The target was a bacterial sulfurtransferase of the TusA family.

Target sequence: MSELPDAHVEWDAGRLGCGEVLVMLRSRMRRLAGGQVLKVTVRDLGAPEEMPAWCRMTRRRLLRADHPDYWIEQRQEP

Starting antibody Fv, numbered sequentially along each chain: VH: EVQLVESGGGLVQPGGSLRLSCAASGFTISDGVVHWVRQAPGKGLEWVASILPDDDITYYADSVKGRFTISADTSKNTAYLQMNSLRAEDTAVYYCARGGLGRGLGAFDYWGQGTLVTVSS VL: DIQMTQSPSSLSASVGDRVTITCRASQSIRNFLAWYQQKPGKAPKLLIYSASTLQSGVPSRFSGSRSGTDFTLTISSLQPEDFATYYCQQYYSVESYTFGQGTKVEIK

Structure prediction before any mutation:
């Protein structure tokens, strides 16, 4: 059993496609303070490729990717 | 309809400066990514810089780091490229482009018409 | 940097021909590969993203495929409006987007 950091917020994206999730993800992450963690559930089969790419582009740390679940740490801000 | 319109190109001497503008319509630049891509006459495409305005994140190609600055004014829905210490090899058509919506990253799905920058004595 | 090696540099073809252009990445980029069409004096136009997904409004004669780090753009039956230069581009690395050098498709 792997130990994971506690998520501060959880979001089940239901049947939303990955493209829709990524648009919404910026808004949802904006609500977190730096260092807080969102657990998001993305069932779209594109998510294993798209979620890590989004994290790299936006400089958010992907703490764990275990499709359909992804743990994303909000960026520390100046 | 999504549109990007570049402006500010022209003739400038080596060592000079220019500021390019990319006016966006049909989408909000703070929701996405804006890129600058250049093309020297008769040559291929070269990515220059990117900005994620909402995140205040910028990326630069090695060839322009320290000389070019990408920025955005979200109230005007416009991105800018400040080009300093210009060199002959910076001569190119400069395009702005949008990253694909809803992917967080993207292929560049909409491009402006380009603006020509000529760096010559 | 991820290098994108595109081949051929140019080709001549007739209307109706099947045309294949290849692009090789210097490392894995998964499916983060786009294809663009550019006509003289015009901005590039996105044809394909995610290696094989057609952009809205692009004719179905265009297709893309991936085998490892090798990517292929195919035009199944070349049309007069398809004479242009084609570029591949990786968008896997957010710090260094790179394009292939281009393939010019000309009338034979």
């Amino acid at each position: 059993m792997s130990e994971l950091p506690d998520a501060h917020v959880e979001w089940d994206a239901g049947r939303l496609g990955c493209g829709e999730v990524l648009v919404m993800l910026r808004s949802r992450m904006r609500r977190l303070a730096g260092g807080q963690v969102l657990k998001v559930t993305v069932r779209d089969l594109g998510a294993p490729e798209e979620m890590p790419a989004w994290c790299r582009m936006t400089r958010r740390r992907l703490l764990r990717a275990d499709h359909p679940d992804y743990w994303i740490e909000q960026r520390q801000e100046p | 309809e999504v549109q990007l319109v570049e402006s500010g190109g022209g003739l400038v001497q080596p060592g000079g400066s220019l500021r390019l503008s990319c006016a966006a319509s049909g989408f909000t630049i703070s929701d996405g990514v804006v890129h600058w891509v250049r093309q020297a006459p008769g040559k291929g495409l070269e990515w220059v810089a990117s900005i994620l305005p909402d995140d205040d994140i910028t990326y630069y190609a090695d060839s322009v780091k320290g000389r070019f600055t990408i920025s955005a004014d979200t109230s005007k829905n416009t991105a800018y490229l400040q080009m300093n210490s210009l060199r002959a090899e910076d001569t190119a058509v400069y395009y702005c482009a949008r990253g694909g919506l809803g992917r967080g990253l993207g292929a560049f799905d909409y491009w402006g018409q380009g603006t020509l920058v000529t760096v010559s004595s | 940097d991820i290098q994108m090696t595109q081949s051929p540099s140019s080709l001549s073809a007739s209307v109706g021909d099947r045309v294949t252009i290849t692009c090789r990445a210097s490392q894995s980029i998964r499916n983060f590969l786009a294809w663009y069409q550019q006509k003289p004096g015009k901005a590039p136009k996105l044809l394909i993203y995610s290696a094989s997904t057609l952009q809205s409004g692009v004719p179905s004669r265009f297709s893309g495929s991936r085998s490892g780090t090798d990517f292929t753009l195919t035009i199944s039956s070349l049309q007069p409006e398809d004479f242009a230069t084609y570029y591949c581009q990786q968008y896997y690395s957010v710090e260094s987007y790179t394009f292939g050098q281009g393939t010019k498709v000309e009338i034979k």

All structures and binding outcomes described here were predicted from models of the complex, not measured.

## Variant 1: VL Y91G

VL Y91G, in CDR-L3, was predicted to improve binding greatly and became the working design. Neither tyrosine nor glycine made steady contact with the target, so the effect was probably indirect. VH D54 gained a salt bridge to target R26, and a backbone hydrogen bond to that arginine shifted from VH G32 to VH S30, while VH V33 lost contact with target M57.

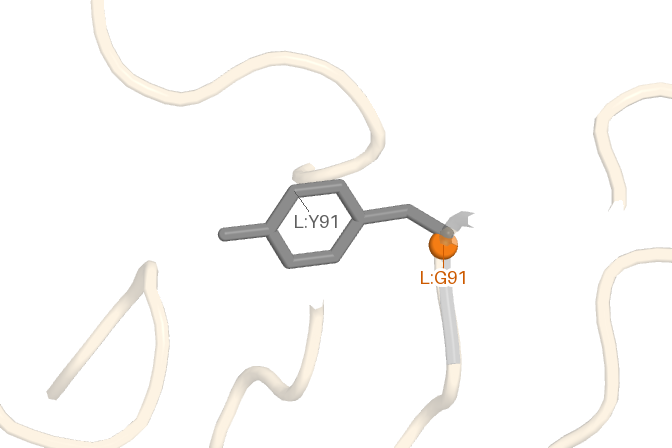
VL Y91G, with the old side chain gray and the new residue orange; target residues, blue in other close-ups, are too distant to appear. Each close-up shows one of several predicted models, with close polar atoms joined by dashes; some don't hold up in repeat predictions, and the text doesn't count them.

## Variant 2: VH L52F

VH L52F, in CDR-H2, was predicted to be severely damaging. Leucine had rested against target M57 and T58, whereas phenylalanine reached only M57. VH L101 also lost its packing against M57, suggesting that the rigid ring crowded this patch. Leucine stayed.

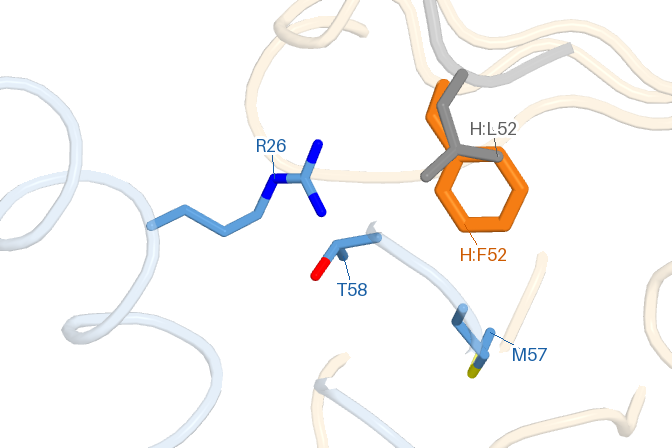
VH L52F with target R26, M57 and T58.

## Variant 3: VL Y97G

Substituting VL Y97G in CDR-L3 was predicted to impair binding and was not kept. The tyrosine had only grazed target M57, but without it VH L105 lost contact with target L22, although VH L101 gained T58. The ring may have supported the neighboring CDR-H3.

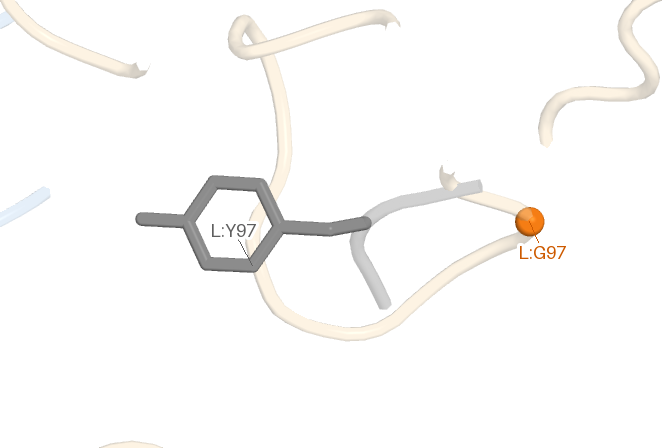
VL Y97G, with the old binder overlaid on the new pose and no target residue near enough to draw.

## Variant 4: VH D54Q and G100M

Together, VH D54Q and G100M were predicted to be damaging, and both were dropped. Glutamine still lay against target R26 and R30 but could not form aspartate's salt bridges to them. Methionine, in CDR-H3, found no steady partner, and VH L105 lost target L22. Either substitution could have been responsible.

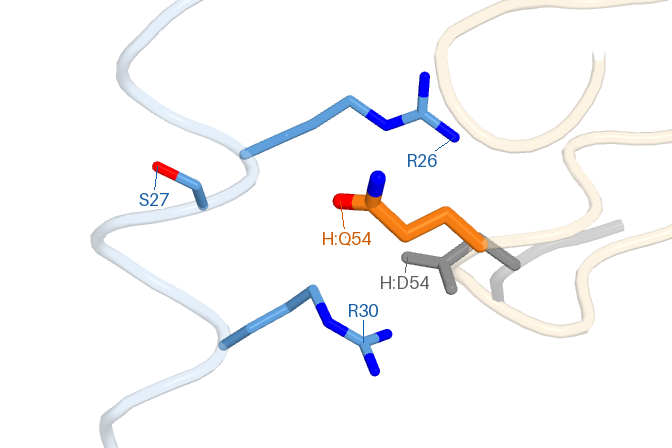
VH D54Q with target R26, S27 and R30.

## Variant 5: VH D54S and Y59S

The CDR-H2 pair VH D54S and Y59S was predicted to be tolerated, leaving the working design unchanged. VH S54 traded the salt bridges for a backbone hydrogen bond to target R30, and VH S59 gave up tyrosine's hydrogen bonds to target M57 and R59. New links from VH D31 to target R26 and from VL Y92 to target R56 may have compensated. An acid at VH 54 thus appeared dispensable in this setting.

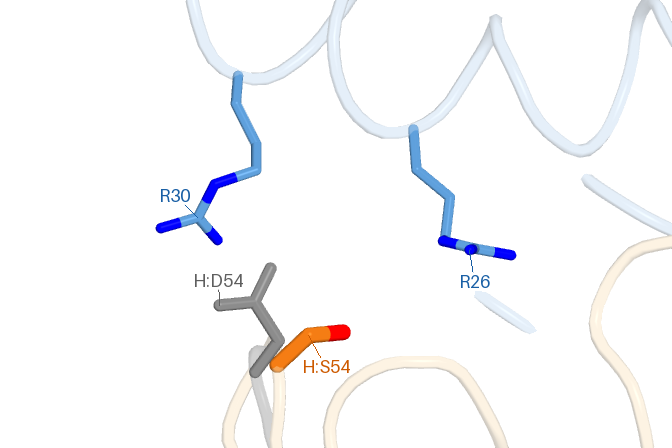
VH D54S with target R26 and R30.

## Variant 6: VH G102W and VL V94Y

Combining VH G102W with VL V94Y made little difference to predicted binding, and neither was retained. Tryptophan reached from CDR-H3 into a largely hydrophobic patch including target C18, V21, L22, V42 and M51, and hydrogen-bonded to D44. Tyrosine added target R56 to valine's contact with M57. Backbone hydrogen bonds to target R26 and R59 disappeared, however, perhaps canceling the benefit of the larger contact surface.

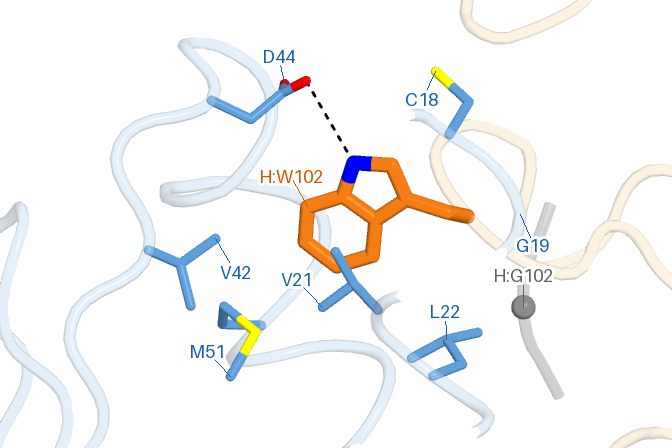
VH G102W with target C18, G19, V21, L22, V42, D44 and M51.

## Variant 7: VH T58L and VL F32S

VH T58L with VL F32S was predicted to impair binding, so the pair was discarded. Leucine preserved the backbone hydrogen bond from VH 58 to target R59. In CDR-L1, serine lost phenylalanine's packing against E49 and A53 on a target helix, a plausible cause that this pairing could not isolate.

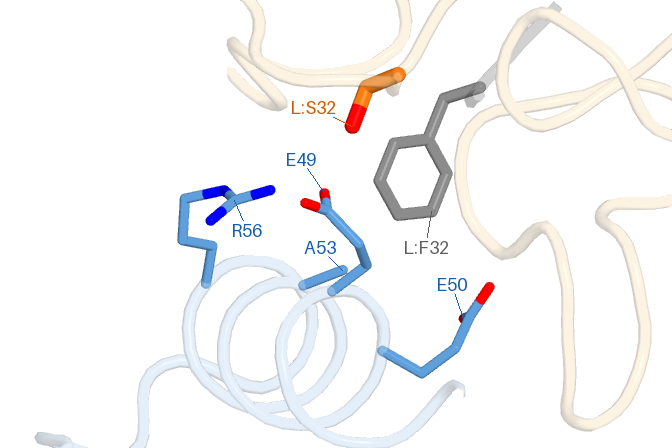
VL F32S with target E49, E50, A53 and R56.

## Variant 8: VL V94P

VL V94P was predicted to be advantageous and joined the working design. Proline kept valine's contact with target M57, and nearby VL Y92 gained a backbone hydrogen bond to target R56. Because proline restricts the backbone, it may have held CDR-L3 in a shape suited to this helix.

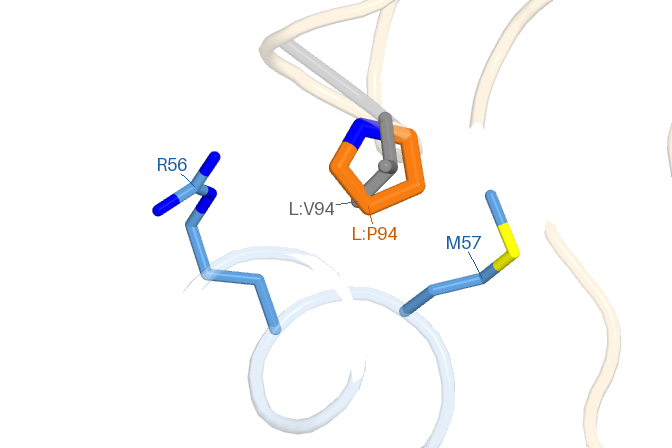
VL V94P with target R56 and M57.

## Variant 9: VH L101F and VL R30K

Predicted binding was essentially unchanged by VH L101F with VL R30K, and neither was adopted. Phenylalanine extended leucine's contacts with target R26 and M57 to W54 and T58. Lysine stayed against target E49 but lost arginine's salt bridge. The effects may have offset each other, or both been small.

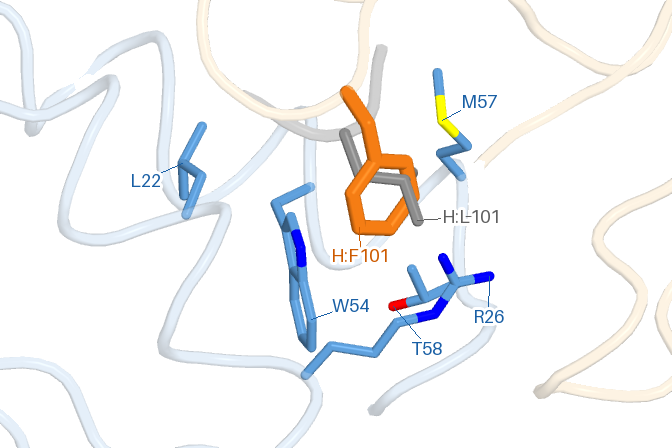
VH L101F with target L22, R26, W54, M57 and T58.

## Variant 10: VH T58I and VL Y92R

VH T58I plus VL Y92R was predicted to impair binding severely and was set aside. Isoleucine maintained the backbone hydrogen bond to target R59. Arginine, however, replaced tyrosine's packing and backbone hydrogen bond to target R56 with a positive charge close to another, and VL P94 lost target M57. Repulsion was a likely contributor, though neither substitution was tested alone.

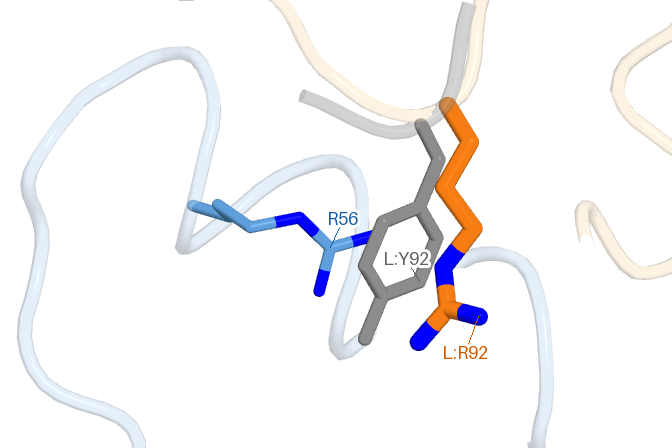
VL Y92R with target R56.

## Variant 11: VH D55T

On its own, VH D55T was predicted to be damaging. Aspartate had formed salt bridges with target R26 and R60 and a backbone hydrogen bond with R75. Neutral threonine merely brushed R60 and R75, and a new bridge from VH D31 to target R26 apparently could not compensate. This basic cluster seemed to favor an acid, and aspartate remained.

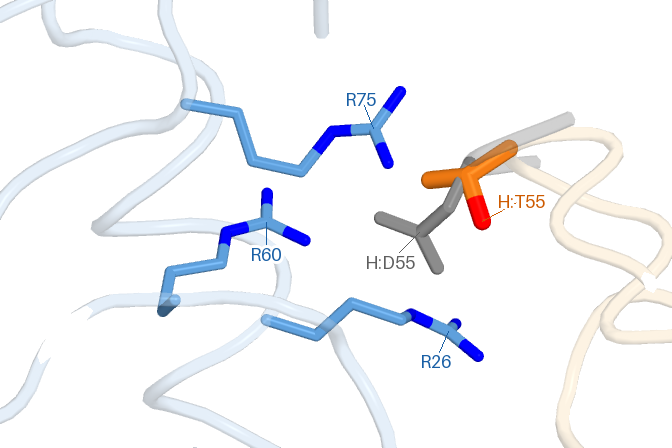
VH D55T with target R26, R60 and R75.

## Variant 12: VH I57M

For VH I57M, the prediction was a large impairment of binding, so isoleucine was kept. Methionine still touched target R59 and R75 but lost T58. Its neighbors VH T58 and Y59 lost hydrogen bonds to target R59 and R56, respectively, despite new contacts elsewhere. Branched isoleucine may have braced this stretch of CDR-H2 better than a flexible chain.

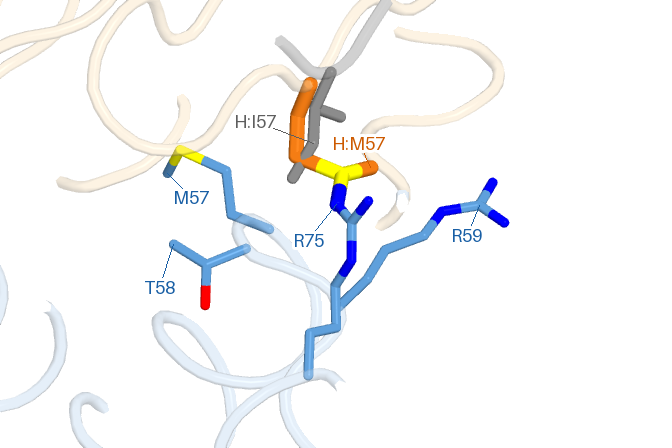
VH I57M with target M57, T58, R59 and R75.

## Variant 13: VH D55E and VL N31S

VH D55E and VL N31S were jointly predicted to improve binding, and both entered the working design. The longer glutamate bridged target R60 and R75 instead of R26 and R60, while VH D31 took up R26. Serine hydrogen-bonded to target E49, which asparagine had only skimmed, and framework residue VL R66 gained a salt bridge to E49. Either region could have supplied the benefit.

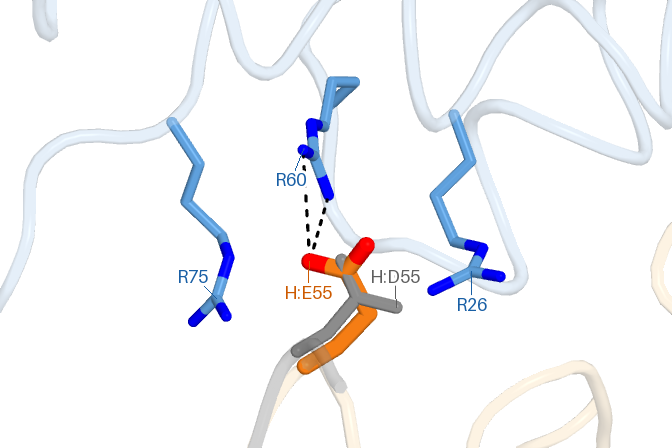
VH D55E with target R26, R60 and R75.

## Variant 14: VH D31S and VL S31Y

VH D31S alongside VL S31Y was predicted to be tolerated but offered no gain and was not kept. Serine in CDR-H1 lost the salt bridge to target R26. Tyrosine exchanged hydrogen bonds to target E49 for one to E50 and lay against both, while VL R66 lost its bridge. The added packing may have balanced these losses.

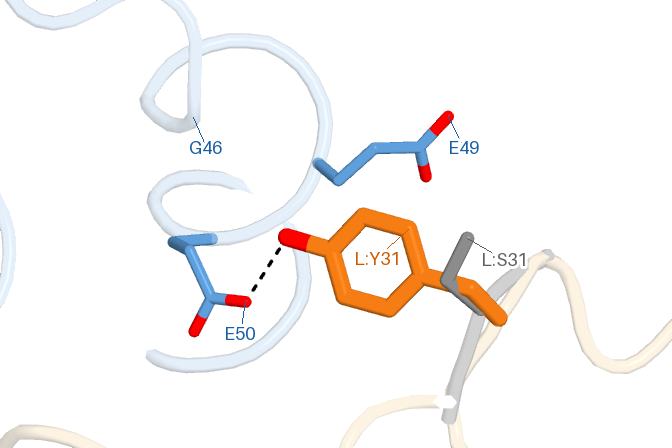
VL S31Y with target G46, E49 and E50.

## Variant 15: VL F32Y

VL F32Y was predicted to be highly damaging, and phenylalanine stayed. Tyrosine hydrogen-bonded to the backbone of target E49 and still touched A53, but no longer packed against E49 or E50. VL R30 and S31 also lost interactions with E49. Accommodating the extra hydroxyl probably displaced CDR-L1 from a close fit.

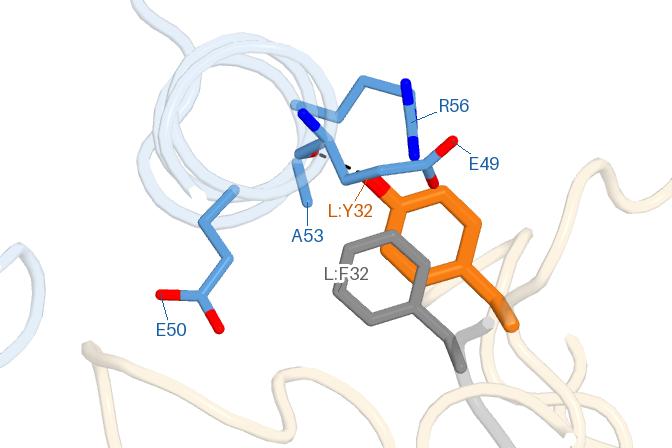
VL F32Y with target E49, E50, A53 and R56.

## Variant 16: VH E55Y and I57Q

A large impairment was predicted for VH E55Y with I57Q, and both were rejected. Tyrosine spread across target R26, W54, T58 and R60 but forfeited the salt bridges. Glutamine hydrogen-bonded to target R75 yet, like methionine earlier, lost target T58, and the backbone hydrogen bond to target R59 again vanished. Both changes echoed earlier losses at these positions.

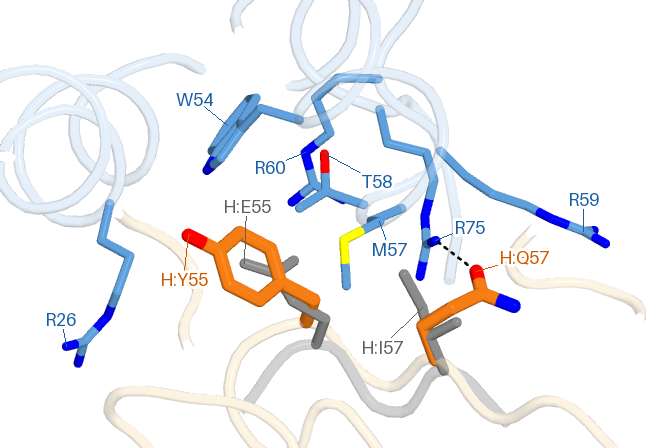
VH E55Y and I57Q with target R26, W54, M57, T58, R59, R60 and R75.

## Variant 17: VH L101H

VH L101H was predicted to be neutral, and leucine was retained. By this stage leucine made only glancing contacts, whereas histidine settled against target V23. At target R26, a backbone hydrogen bond from VH G32 replaced the salt bridge from VH D31. As with phenylalanine, VH 101 appeared permissive.

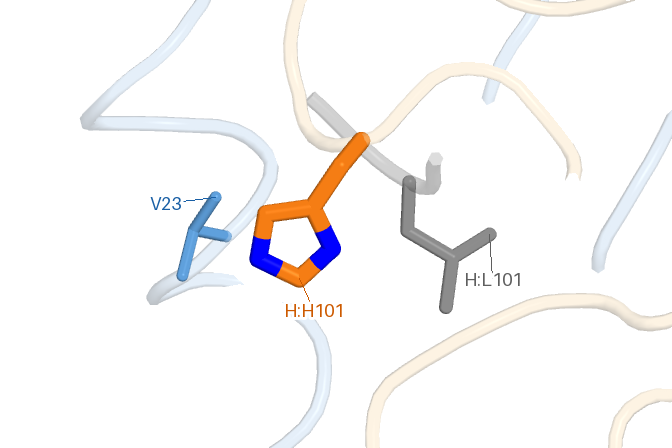
VH L101H with target V23, the old binder overlaid on the new pose.

## Variant 18: VH G102S and VL R30Y

The combination of VH G102S and VL R30Y was predicted to be advantageous and was carried forward. Serine fitted against target L22 and V23, which glycine had scarcely reached. Tyrosine maintained packing against target E49 without arginine's salt bridge, while VL R66 still paired with that acid. Closer packing may explain the gain, but neither substitution could be credited alone.

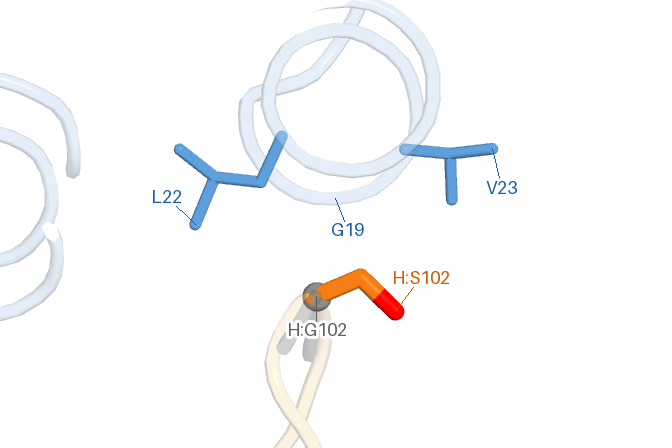
VH G102S with target G19, L22 and V23.

## What the predictions favor

The best design was variant 18, carrying VH D55E and G102S with VL R30Y, N31S, Y91G and V94P. Its interface was modeled with confidence, and it was predicted to bind far better than the starting antibody.

Final sequence: VH: EVQLVESGGGLVQPGGSLRLSCAASGFTISDGVVHWVRQAPGKGLEWVASILPDEDITYYADSVKGRFTISADTSKNTAYLQMNSLRAEDTAVYYCARGGLSRGLGAFDYWGQGTLVTVSS VL: DIQMTQSPSSLSASVGDRVTITCRASQSIYSFLAWYQQKPGKAPKLLIYSASTLQSGVPSRFSGSRSGTDFTLTISSLQPEDFATYYCQQGYSPESYTFGQGTKVEIK

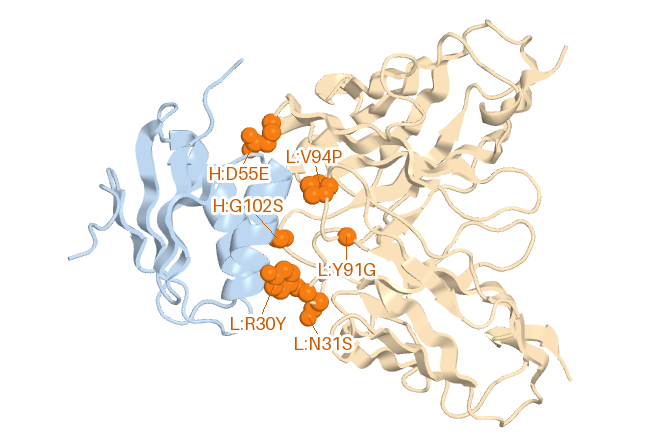
The final complex, with the target pale blue, the binder pale orange and the substituted side chains as orange spheres.

The predictions favored acidic side chains facing target R26, R30, R60 and R75. Aspartate or glutamate at VH 55 mattered most clearly, whereas the acids at VH 31 and 54 could be replaced in some combinations. Around target M57, T58 and R59, the models preferred branched hydrophobic residues, namely VH L52 and I57, with VL P94 beside target R56 and M57. VH L105 spanned target L22, A53, W54 and M57 but was never varied, and a small serine at VH 102 suited L22 and V23.

Target E49 and A53 were best served by phenylalanine at VL 32, in a design where VL Y30, S31 and R66 offered E49 packing, hydrogen bonding and a countercharge. Away from steady target contact, glycine was favored at VL 91 and tyrosine at VL 97.

The predictions argued against phenylalanine at VH 52, unbranched replacements at VH 57, uncharged residues at VH 55, tyrosine or serine at VL 32, and a positive charge at VL 92 facing target R56. Extra bulk or a new hydrogen bond seldom helped when neighboring contacts were lost in exchange.